Researcher: The target is a STAS domain-containing protein from Pseudonocardia, and the sequence may be one domain of it. The binder is a 74-residue minibinder, which serves as the first working design.
Target sequence: MGADADGDEWAPCGRGSLVRVVHLRPAVPVVHVQGRLDHTTAPAVQKFVLEVLATSPWAVVLDLRALTDLAPDAVPALVELAYVAGDADIGLYLVTTDPVVAHVLAAASVHRLFEIHPDIDSALRTMGQPQ
Starting binder sequence: SPRISPERRRLIREHRRANEELSEIVNAARARGRVVRDPEDVRETLRENGVPLPESALIIITEAGRFYFNGVLQ

This is the structural model for those sequences.
């Protein structure tokens, strides 16, 4: 598909979604999600991010800037990611400037479970340094 | 080293515990034969078991048949 600039492969995630992971640092994978995130695509995206979390990284950046839509019925998948990351003490950072994404999370009363940044650099500045 | 602030970790843990407790009640009722098809059935099931939810609570039933409860800690 396109250039494999950072060495990780594209992972198919249901119809209408693509997921690609790029490591900015060895301990900080950035998972890029594009397309629709709804009940039909969310399970595969969740499984992929759970597998990334299972490698015990310092933090995971979930880049949602290329989403075309976030349906309320996908929120449970994101909440589960917060549960797993929180239990393992792994930083989970959502990256988005789209007010619709923030609104969907707030309407579900789960926005406070997430650390949300406008870009990846902002998330990196907030997370601590890996030892 | 706080990868997740203590406050956010506490909120996450509390949300997870509440979700698991409510899900357990609904699933126990299902095991006893209660038909649960949609969010209204979930609300009624919880009410029948002494755990009414606020009107602002959001209930999502996933394709796998799992339940998520949002807005119940407010």
């Amino acid at each position: 598909m396109g250039a494999d600039a950072d060495g990780d492969e594209w992972a198919p995630c249901g119809r209408g979604s693509l997921v690609r992971v790029v490591h900015l640092r060895p301990a900080v994978p950035v998972v890029h999600v594009q397309g629709r995130l709804d009940h039909t695509t969310a399970p595969a995206v969740q499984k992929f991010v759970l597998e990334v979390l299972a490698t015990s990284p310092w933090a995971v950046v979930l880049d949602l800037r290329a989403l075309t839509d976030l349906a309320p019925d996908a929120v449970p998948a994101l909440v589960e990611l917060a549960y797993v990351a929180g239990d393992a003490d792994i930083g989970l950072y959502l990256v988005t400037t789209d007010p619709v994404v923030a609104h969907v999370l707030a309407a579900a009363s789960v926005h406070r479970l997430f650390e949300i940044h406008p870009d990846i650099d902002s998330a990196l500045r907030t997370m601590g340094q890996p030892q | 080293s706080p990868r997740i602030s203590p406050e956010r970790r506490r909120l996450i843990r509390e949300h997870r515990r509440a979700n698991e407790e409510l899900s357990e009640i609904v699933n126990a009722a299902r095991a006893r034969g209660r038909v649960v098809r949609d969010p209204e059935d979930v609300r009624e099931t919880l009410r029948e078991n002494g755990v009414p939810l606020p009107e602002s609570a959001l209930i999502i039933i996933t394709e796998a048949g799992r339940f998520y409860f949002n807005g119940v800690l407010q």
What does the site look like?

Modeller: It mixes greasy and acidic surface. Target helices supply Val75, Pro76, Val79, Ala82, Tyr83, Ala108 and Leu113, with acidic Glu80 and Asp87 among them. Asp89 lies in a loop, and Glu115 in a strand. The binder lays its first helix across much of this surface, while its strands and nearby loops cover Pro76, Glu80 and Ala108. Poses and rankings alike come from computation, and no experiment stands behind them.

Researcher: The first mutant has two mutations: Leu11 to Met in helix 1, and Tyr68 to Phe in strand 2. How does it compare with the starting design?

Modeller: The pair is predicted to be tolerated, with no real change, so the working design stays as it is. Met11 keeps Leu11's contact with target Arg112. Tyr68 rests on Pro76 and hydrogen-bonds to Glu80; Phe68 gives up that bond but touches Pro76, Val79 and Tyr83. The extra nonpolar contact may offset the lost bond, though the two mutations were not separated.

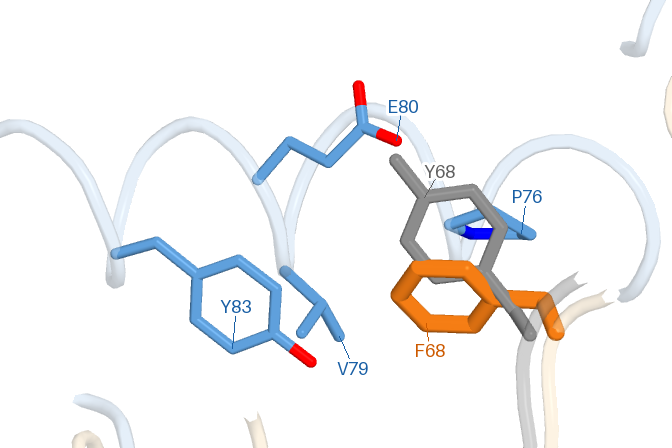
Tyr68 to Phe, with the old side chain in gray, the new one in orange and target residues Pro76, Val79, Glu80 and Tyr83 in blue. Each close-up shows one of several predicted models, with close polar atoms joined by dashes; the text follows the consensus of the predictions, so the two can differ.

Researcher: Next, a single mutation in the loop near the binder's C-terminus: Asn70 to Leu, polar to greasy.

Modeller: This mutant is a better predicted binder than the starting design, and it becomes the working design. Asn70 touches only target Ala108, whereas Leu70 reaches both Val75 and Ala108. A nonpolar side chain probably suits these nonpolar neighbors better than an amide does. The gain comes despite lost contacts elsewhere: binder Arg9 no longer bonds to the backbone of Gly86 or packs against Asp89, and Thr62 leaves Pro76.

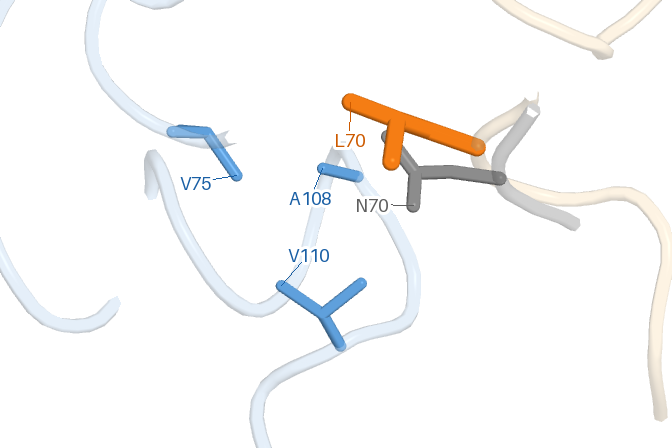
Asn70 to Leu, beside target residues Val75, Ala108 and Val110.

Researcher: With Leu70 in place, take Arg16 to Thr in helix 1. That swaps a long, charged side chain for a short, neutral one.

Modeller: Computed binding goes down by a large margin, and the mutation is not kept. In the working design, Arg16 lies against target Tyr83 and forms a salt bridge with Asp87. Thr16 has no charge to offer Asp87 and is much shorter, which may be why the prediction suffers. The model finds no arrangement of this mutant that can be trusted, so there are no new contacts to read.

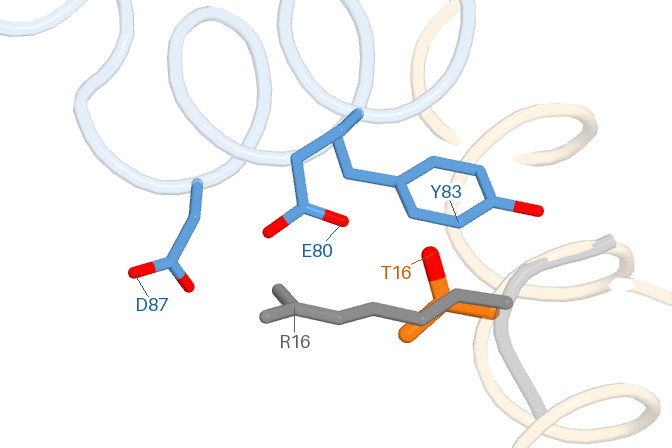
Arg16 to Thr, with target residues Glu80, Tyr83 and Asp87.

Researcher: Another double mutant of the working design: Ile12 to Met in helix 1, and Arg66 to Asp in strand 2, which reverses a charge.

Modeller: The combination is predicted to be highly damaging, so neither mutation is carried forward. Ile12 sits among target Ala82, Tyr83 and Leu113. Arg66 makes only slight contact with Glu80 in this working design, although it forms a salt bridge there in the starting one. Asp66 would put a negative charge near another, a plausible source of trouble. But the mutant has no reliable pose, and this result cannot divide the blame.

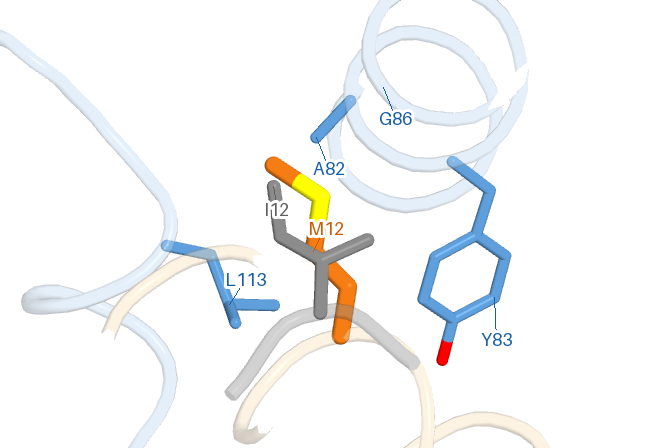
Ile12 to Met, one of the two mutations, near target residues Ala82, Tyr83, Gly86 and Leu113.

Researcher: Now Arg8 to Tyr, also in helix 1, giving up a positive charge for an aromatic ring.

Modeller: It comes out behind in the prediction, and Arg8 stays. Arg8 has a salt bridge with target Glu115, a hydrogen bond to the backbone of Arg112, and packing along Leu113, Phe114 and Glu115. Tyr8 keeps only Leu113, packing on it and bonding to its backbone. Nearby, the backbone of binder Ile4 gains a hydrogen bond to Asp89, but its side chain loses Ile90. The narrower contact at position 8 may account for the drop.

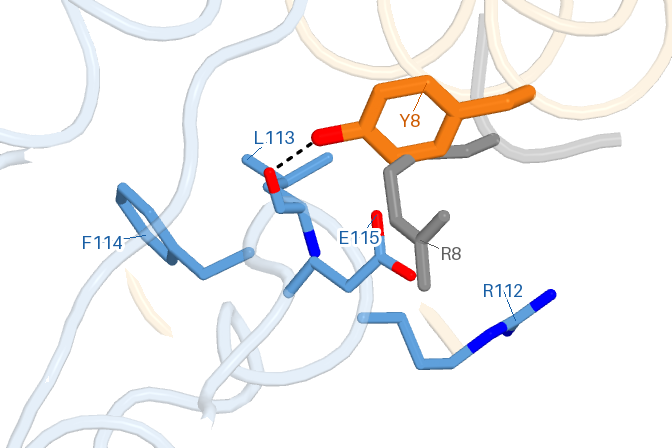
Arg8 to Tyr, with target residues Arg112, Leu113, Phe114 and Glu115.

Researcher: Back to the C-terminal loop. What does Leu70 to Phe do, now that Leu70 belongs to the working design?

Modeller: Predicted binding is essentially unchanged, so Leu70 remains. Phe70 holds on to target Val75 and Ala108 and adds Pro76, Val79 and Val110. A larger nonpolar side chain evidently fits the model here, but the longer list of contacts brings no predicted advantage.

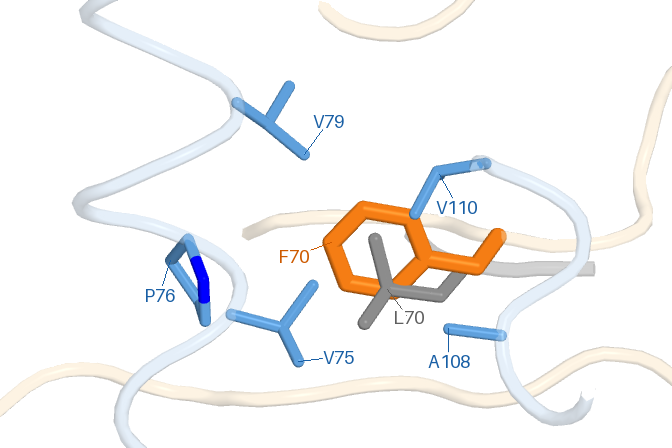
Leu70 to Phe, among target residues Val75, Pro76, Val79, Ala108 and Val110.

Researcher: Position 68 again, this time as Tyr68 to Leu. The replacement is nonpolar, like Phe, but has no ring.

Modeller: This is a poorer predicted binder than the working design, which keeps Tyr68. Leu68 touches target Pro76 and Val79 but loses the hydrogen bond to Glu80, and binder Leu70 loses its contact with Val75. The missing bond is unlikely to be the whole story, since Phe68 also lacked it and held level, albeit alongside Met11. The aromatic ring may be what matters.

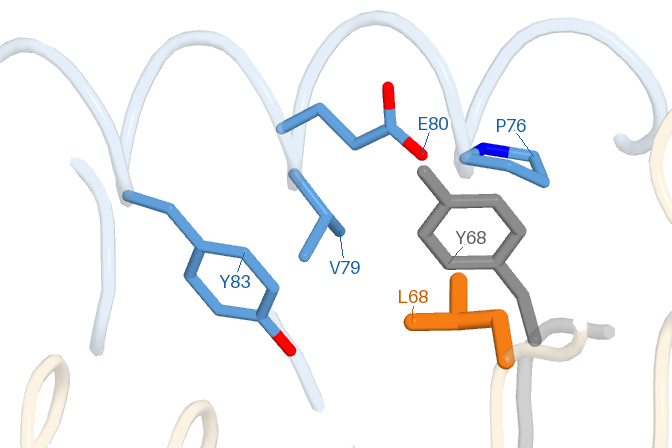
Tyr68 to Leu, with target residues Pro76, Val79, Glu80 and Tyr83.

Researcher: And position 8 with a flexible, uncharged side chain: Arg8 to Met?

Modeller: The mutation is predicted to be tolerated, neither gaining nor losing appreciably, and the working design keeps Arg8. Met8 forfeits the salt bridge with target Glu115 and the bond to the backbone of Arg112, yet still packs along Leu113, Phe114 and Glu115. That breadth, which Tyr8 lacked, may compensate for the lost charge. Elsewhere, binder Ile4 and Arg9 gain packing on Asp89, while Ile12 loses Ala82.

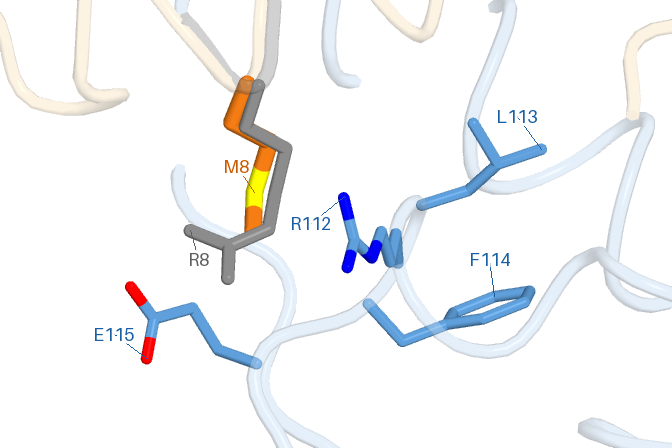
Arg8 to Met, with target residues Arg112, Leu113, Phe114 and Glu115.

Researcher: The next mutant pairs two loop mutations, Pro2 to Ser near the N-terminus and Leu58 to Met just before strand 1.

Modeller: Together they come out ahead in the prediction, and both enter the working design. The contacts don't say why. Neither position has a lasting contact with the target before or after the change, although Leu58 did touch Ala108 in the starting design. Nor can the gain be assigned to Ser2 or Met58, because they were only tried together.

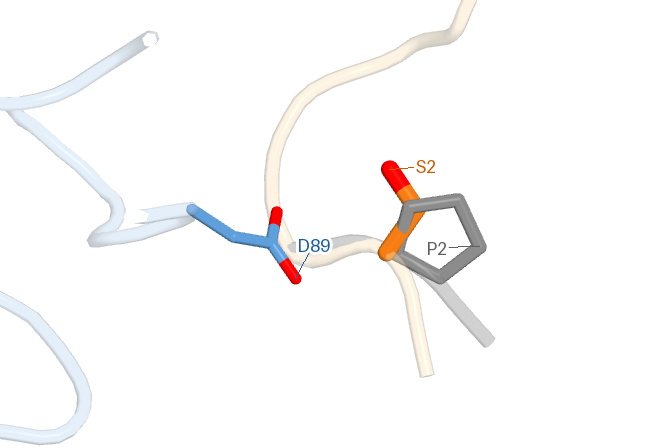
Pro2 to Ser, one of the two mutations, with target residue Asp89.

Researcher: Ile12 to Met returns, now without the change at position 66.

Modeller: Alone, it is still predicted to be severely damaging, and Ile12 stays. So this mutation is enough to cause a large drop, and the effect of Asp66 remains unknown. Ile12 packs on target Ala82, Tyr83 and Leu113. Met is also nonpolar, so lost greasiness is a poor explanation; the difference in side-chain shape may matter. Once more no dependable pose emerges, which leaves that untested.

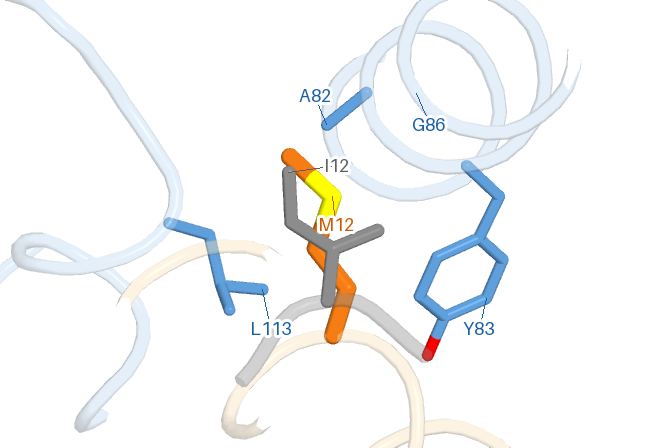
Ile12 to Met as a single mutation, with target residues Ala82, Tyr83, Gly86 and Leu113.

Researcher: What about Thr45 to Val in helix 2, a small polar side chain replaced by a nonpolar one of similar size?

Modeller: Computed binding stays about where it was, and the working design keeps Thr45. Neither side chain has a steady contact with the target, so a neutral result is unsurprising for a mutation of this size.

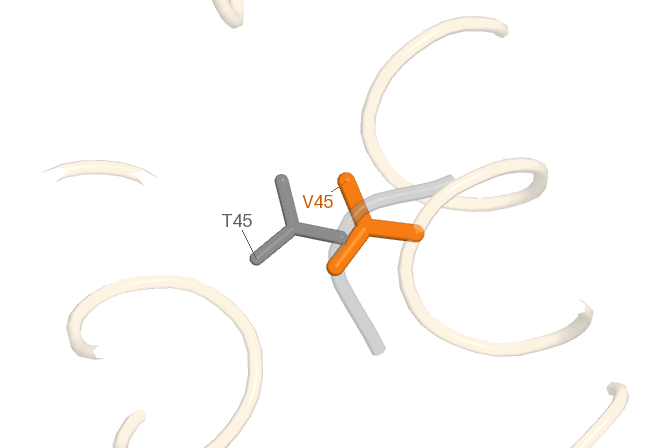
Thr45 to Val, in a part of helix 2 with no target residue close enough to be drawn.

Researcher: At position 70, how does Leu70 to Ile fare? It has the same atoms, but branches closer to the backbone.

Modeller: Predicted binding is much weaker, so Leu70 is retained. The contacts don't explain it: Ile70 packs on target Val75 and Ala108, just as Leu70 does. Since Phe70 held level, the position is not closed to other nonpolar side chains. Ile's different branching might be at fault, but that is only a guess.

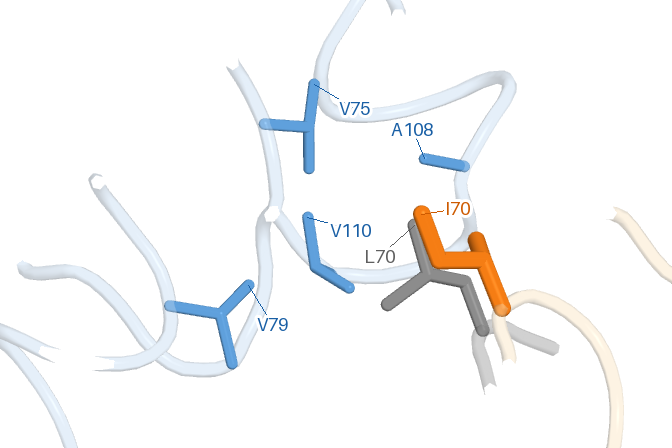
Leu70 to Ile, with target residues Val75, Val79, Ala108 and Val110.

Researcher: Then Ala57 to Met, in the loop right beside Met58.

Modeller: This mutant is a far better predicted binder, and Met57 joins the working design. Neither Ala57 nor Met57 has a steady contact of its own with the target. What changes is nearby and across the interface: binder Met58 now packs on Ala108, and Arg9 packs on Asp89. The larger side chain may help indirectly, by steadying the loop, but the contacts alone cannot show that.

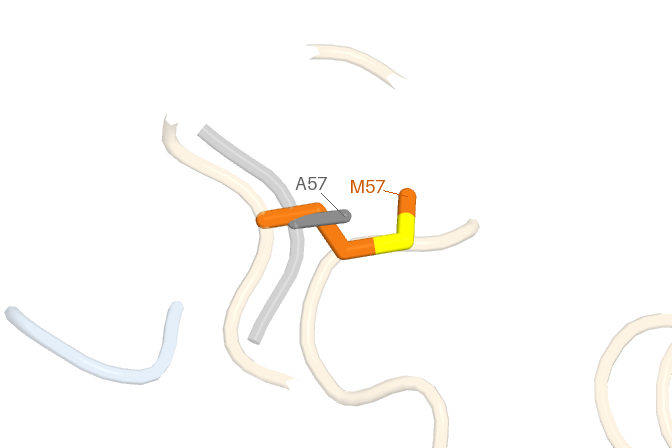
Ala57 to Met, in a loop position with no target residue close enough to be drawn.

Researcher: At the very start of the chain, Ser1 to Asp introduces a negative charge.

Modeller: Predicted binding is weaker, and Ser1 stays. Ser1 only grazes target Asp89, while Asp1 only grazes Trp58. Binder Arg9 also loses its hydrogen bond to the backbone of Gly86. A negative charge is probably unwelcome so near the acidic Asp87 and Asp89.

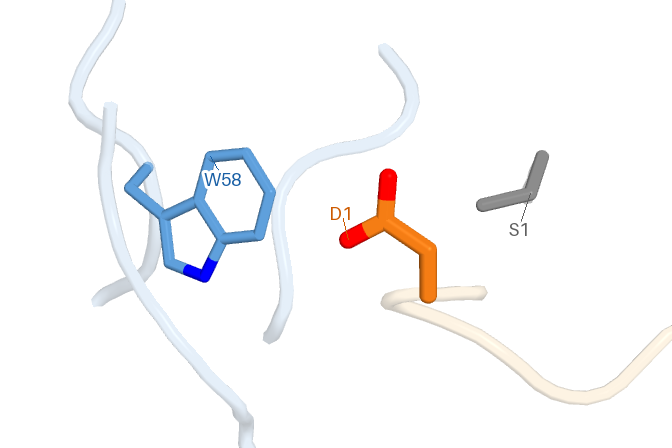
Ser1 to Asp, with the old binder laid onto the new pose and target residue Trp58 drawn.

Researcher: A helix 1 double follows: Arg8 to Leu and Arg13 to Glu. One removes a positive charge and the other reverses one.

Modeller: The pair is predicted to be very damaging, and both arginines remain. Arg8 bonds to the backbone of target Arg112 and Phe114, forms a salt bridge with Glu115 and packs on Leu113, Phe114 and Glu115; Leu8 keeps only Leu113. Arg13 has a salt bridge with Asp87, while Glu13 has no steady contact. Binder Arg9 also stops packing on Asp89. Losing positive charge beside acidic residues likely hurts, but the shares of the two mutations are unknown.

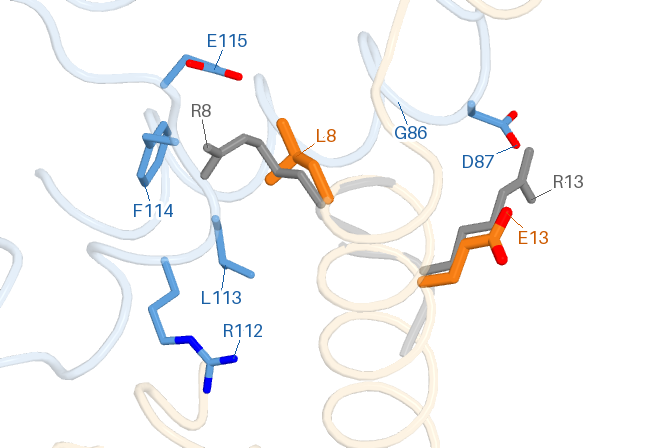
Arg8 to Leu and Arg13 to Glu, with target residues Gly86, Asp87, Arg112, Leu113, Phe114 and Glu115.

Researcher: Ser1 to Pro changes the same first residue without adding a charge to its side chain.

Modeller: It makes no real difference to predicted binding, and the working design keeps Ser1. Pro1 brushes target Asp89 as lightly as Ser1 does. Set beside the Asp1 result, this suggests that the added negative charge mattered more than the loss of serine.

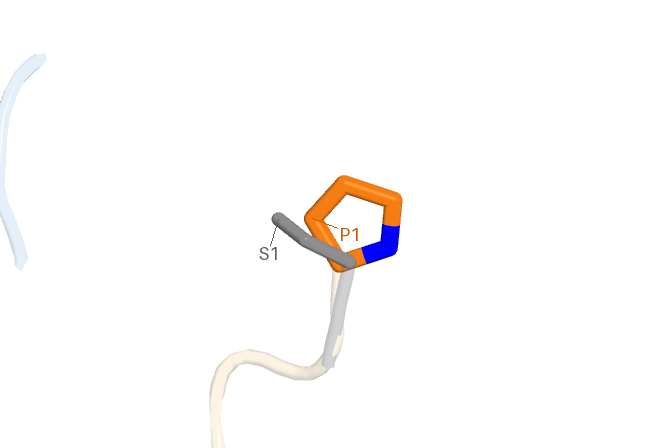
Ser1 to Pro, with no target residue close enough to be drawn.

Researcher: Two more arginines change together: Arg3 to Ile in the N-terminal loop, and Arg13 to Tyr in helix 1.

Modeller: This mutant falls far behind in the prediction, and neither mutation is kept. Arg3 packs on target Asp89; Ile3 turns instead to Trp58, Gly91, Tyr93 and Met127. Tyr13 loses the salt bridge with Asp87 and finds no steady contact. Elsewhere, binder Arg9 leaves Asp89, Ile12 leaves Ala82 and Met58 leaves Ala108. The new greasy contacts evidently don't make up for these losses, but the two mutations can't be judged separately.

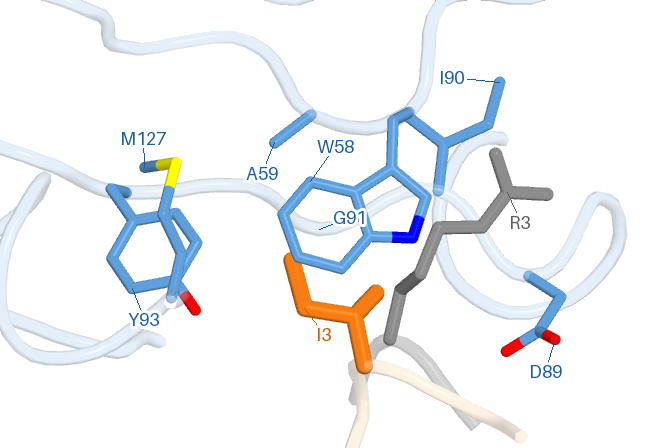
Arg3 to Ile, one of the two mutations, with target residues Trp58, Ala59, Asp89, Ile90, Gly91, Tyr93 and Met127.

Researcher: Which design stands as the overall best?

Modeller: The one carrying Pro2 to Ser, Ala57 to Met, Leu58 to Met and Asn70 to Leu. It is a far better predicted binder than the starting design, with a confident predicted interface.
Final binder sequence: SSRISPERRRLIREHRRANEELSEIVNAARARGRVVRDPEDVRETLRENGVPLPESMMIIITEAGRFYFLGVLQ

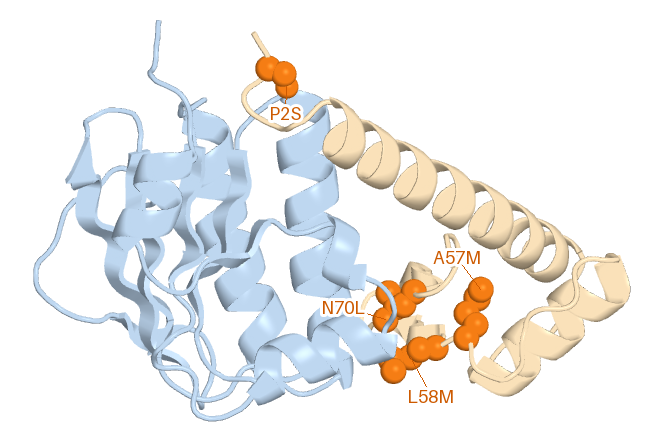
The whole final complex, with the target in pale blue, the binder in pale orange and the side chains that differ from the start as orange spheres.

Researcher: So what does this target want from a binder?

Modeller: The predictions favor a first helix that combines positive charge with a well-fitted nonpolar residue. Arg16 serves Tyr83 and Asp87, and a short, neutral Thr fails there. Ile12 fits among Ala82, Tyr83 and Leu113, where even Met is heavily penalized. Position 8 needs reach along Leu113, Phe114 and Glu115: Arg and Met rank level, while Tyr is poorer. Arg13 looks worth keeping for Asp87, though both of its replacements came with a second mutation.

Researcher: And beyond that helix?

Modeller: Position 70 wants Leu or Phe against Val75 and Ala108, rather than Asn or, for reasons unclear, Ile. Position 68 favors an aromatic side chain over Leu, with the caveat that Phe was tried only beside Met11. Met57 is favored without touching the target, and Ser2 with Met58 is favored as a pair.

Researcher: What should be avoided?

Modeller: Mainly, adding negative charge or giving up arginines near Asp87 and Asp89. Asp1 is the clearest case, being a single mutation, while Glu13 points the same way with less certainty. Extra contacts are no guarantee either: Phe70 gained several without any predicted benefit.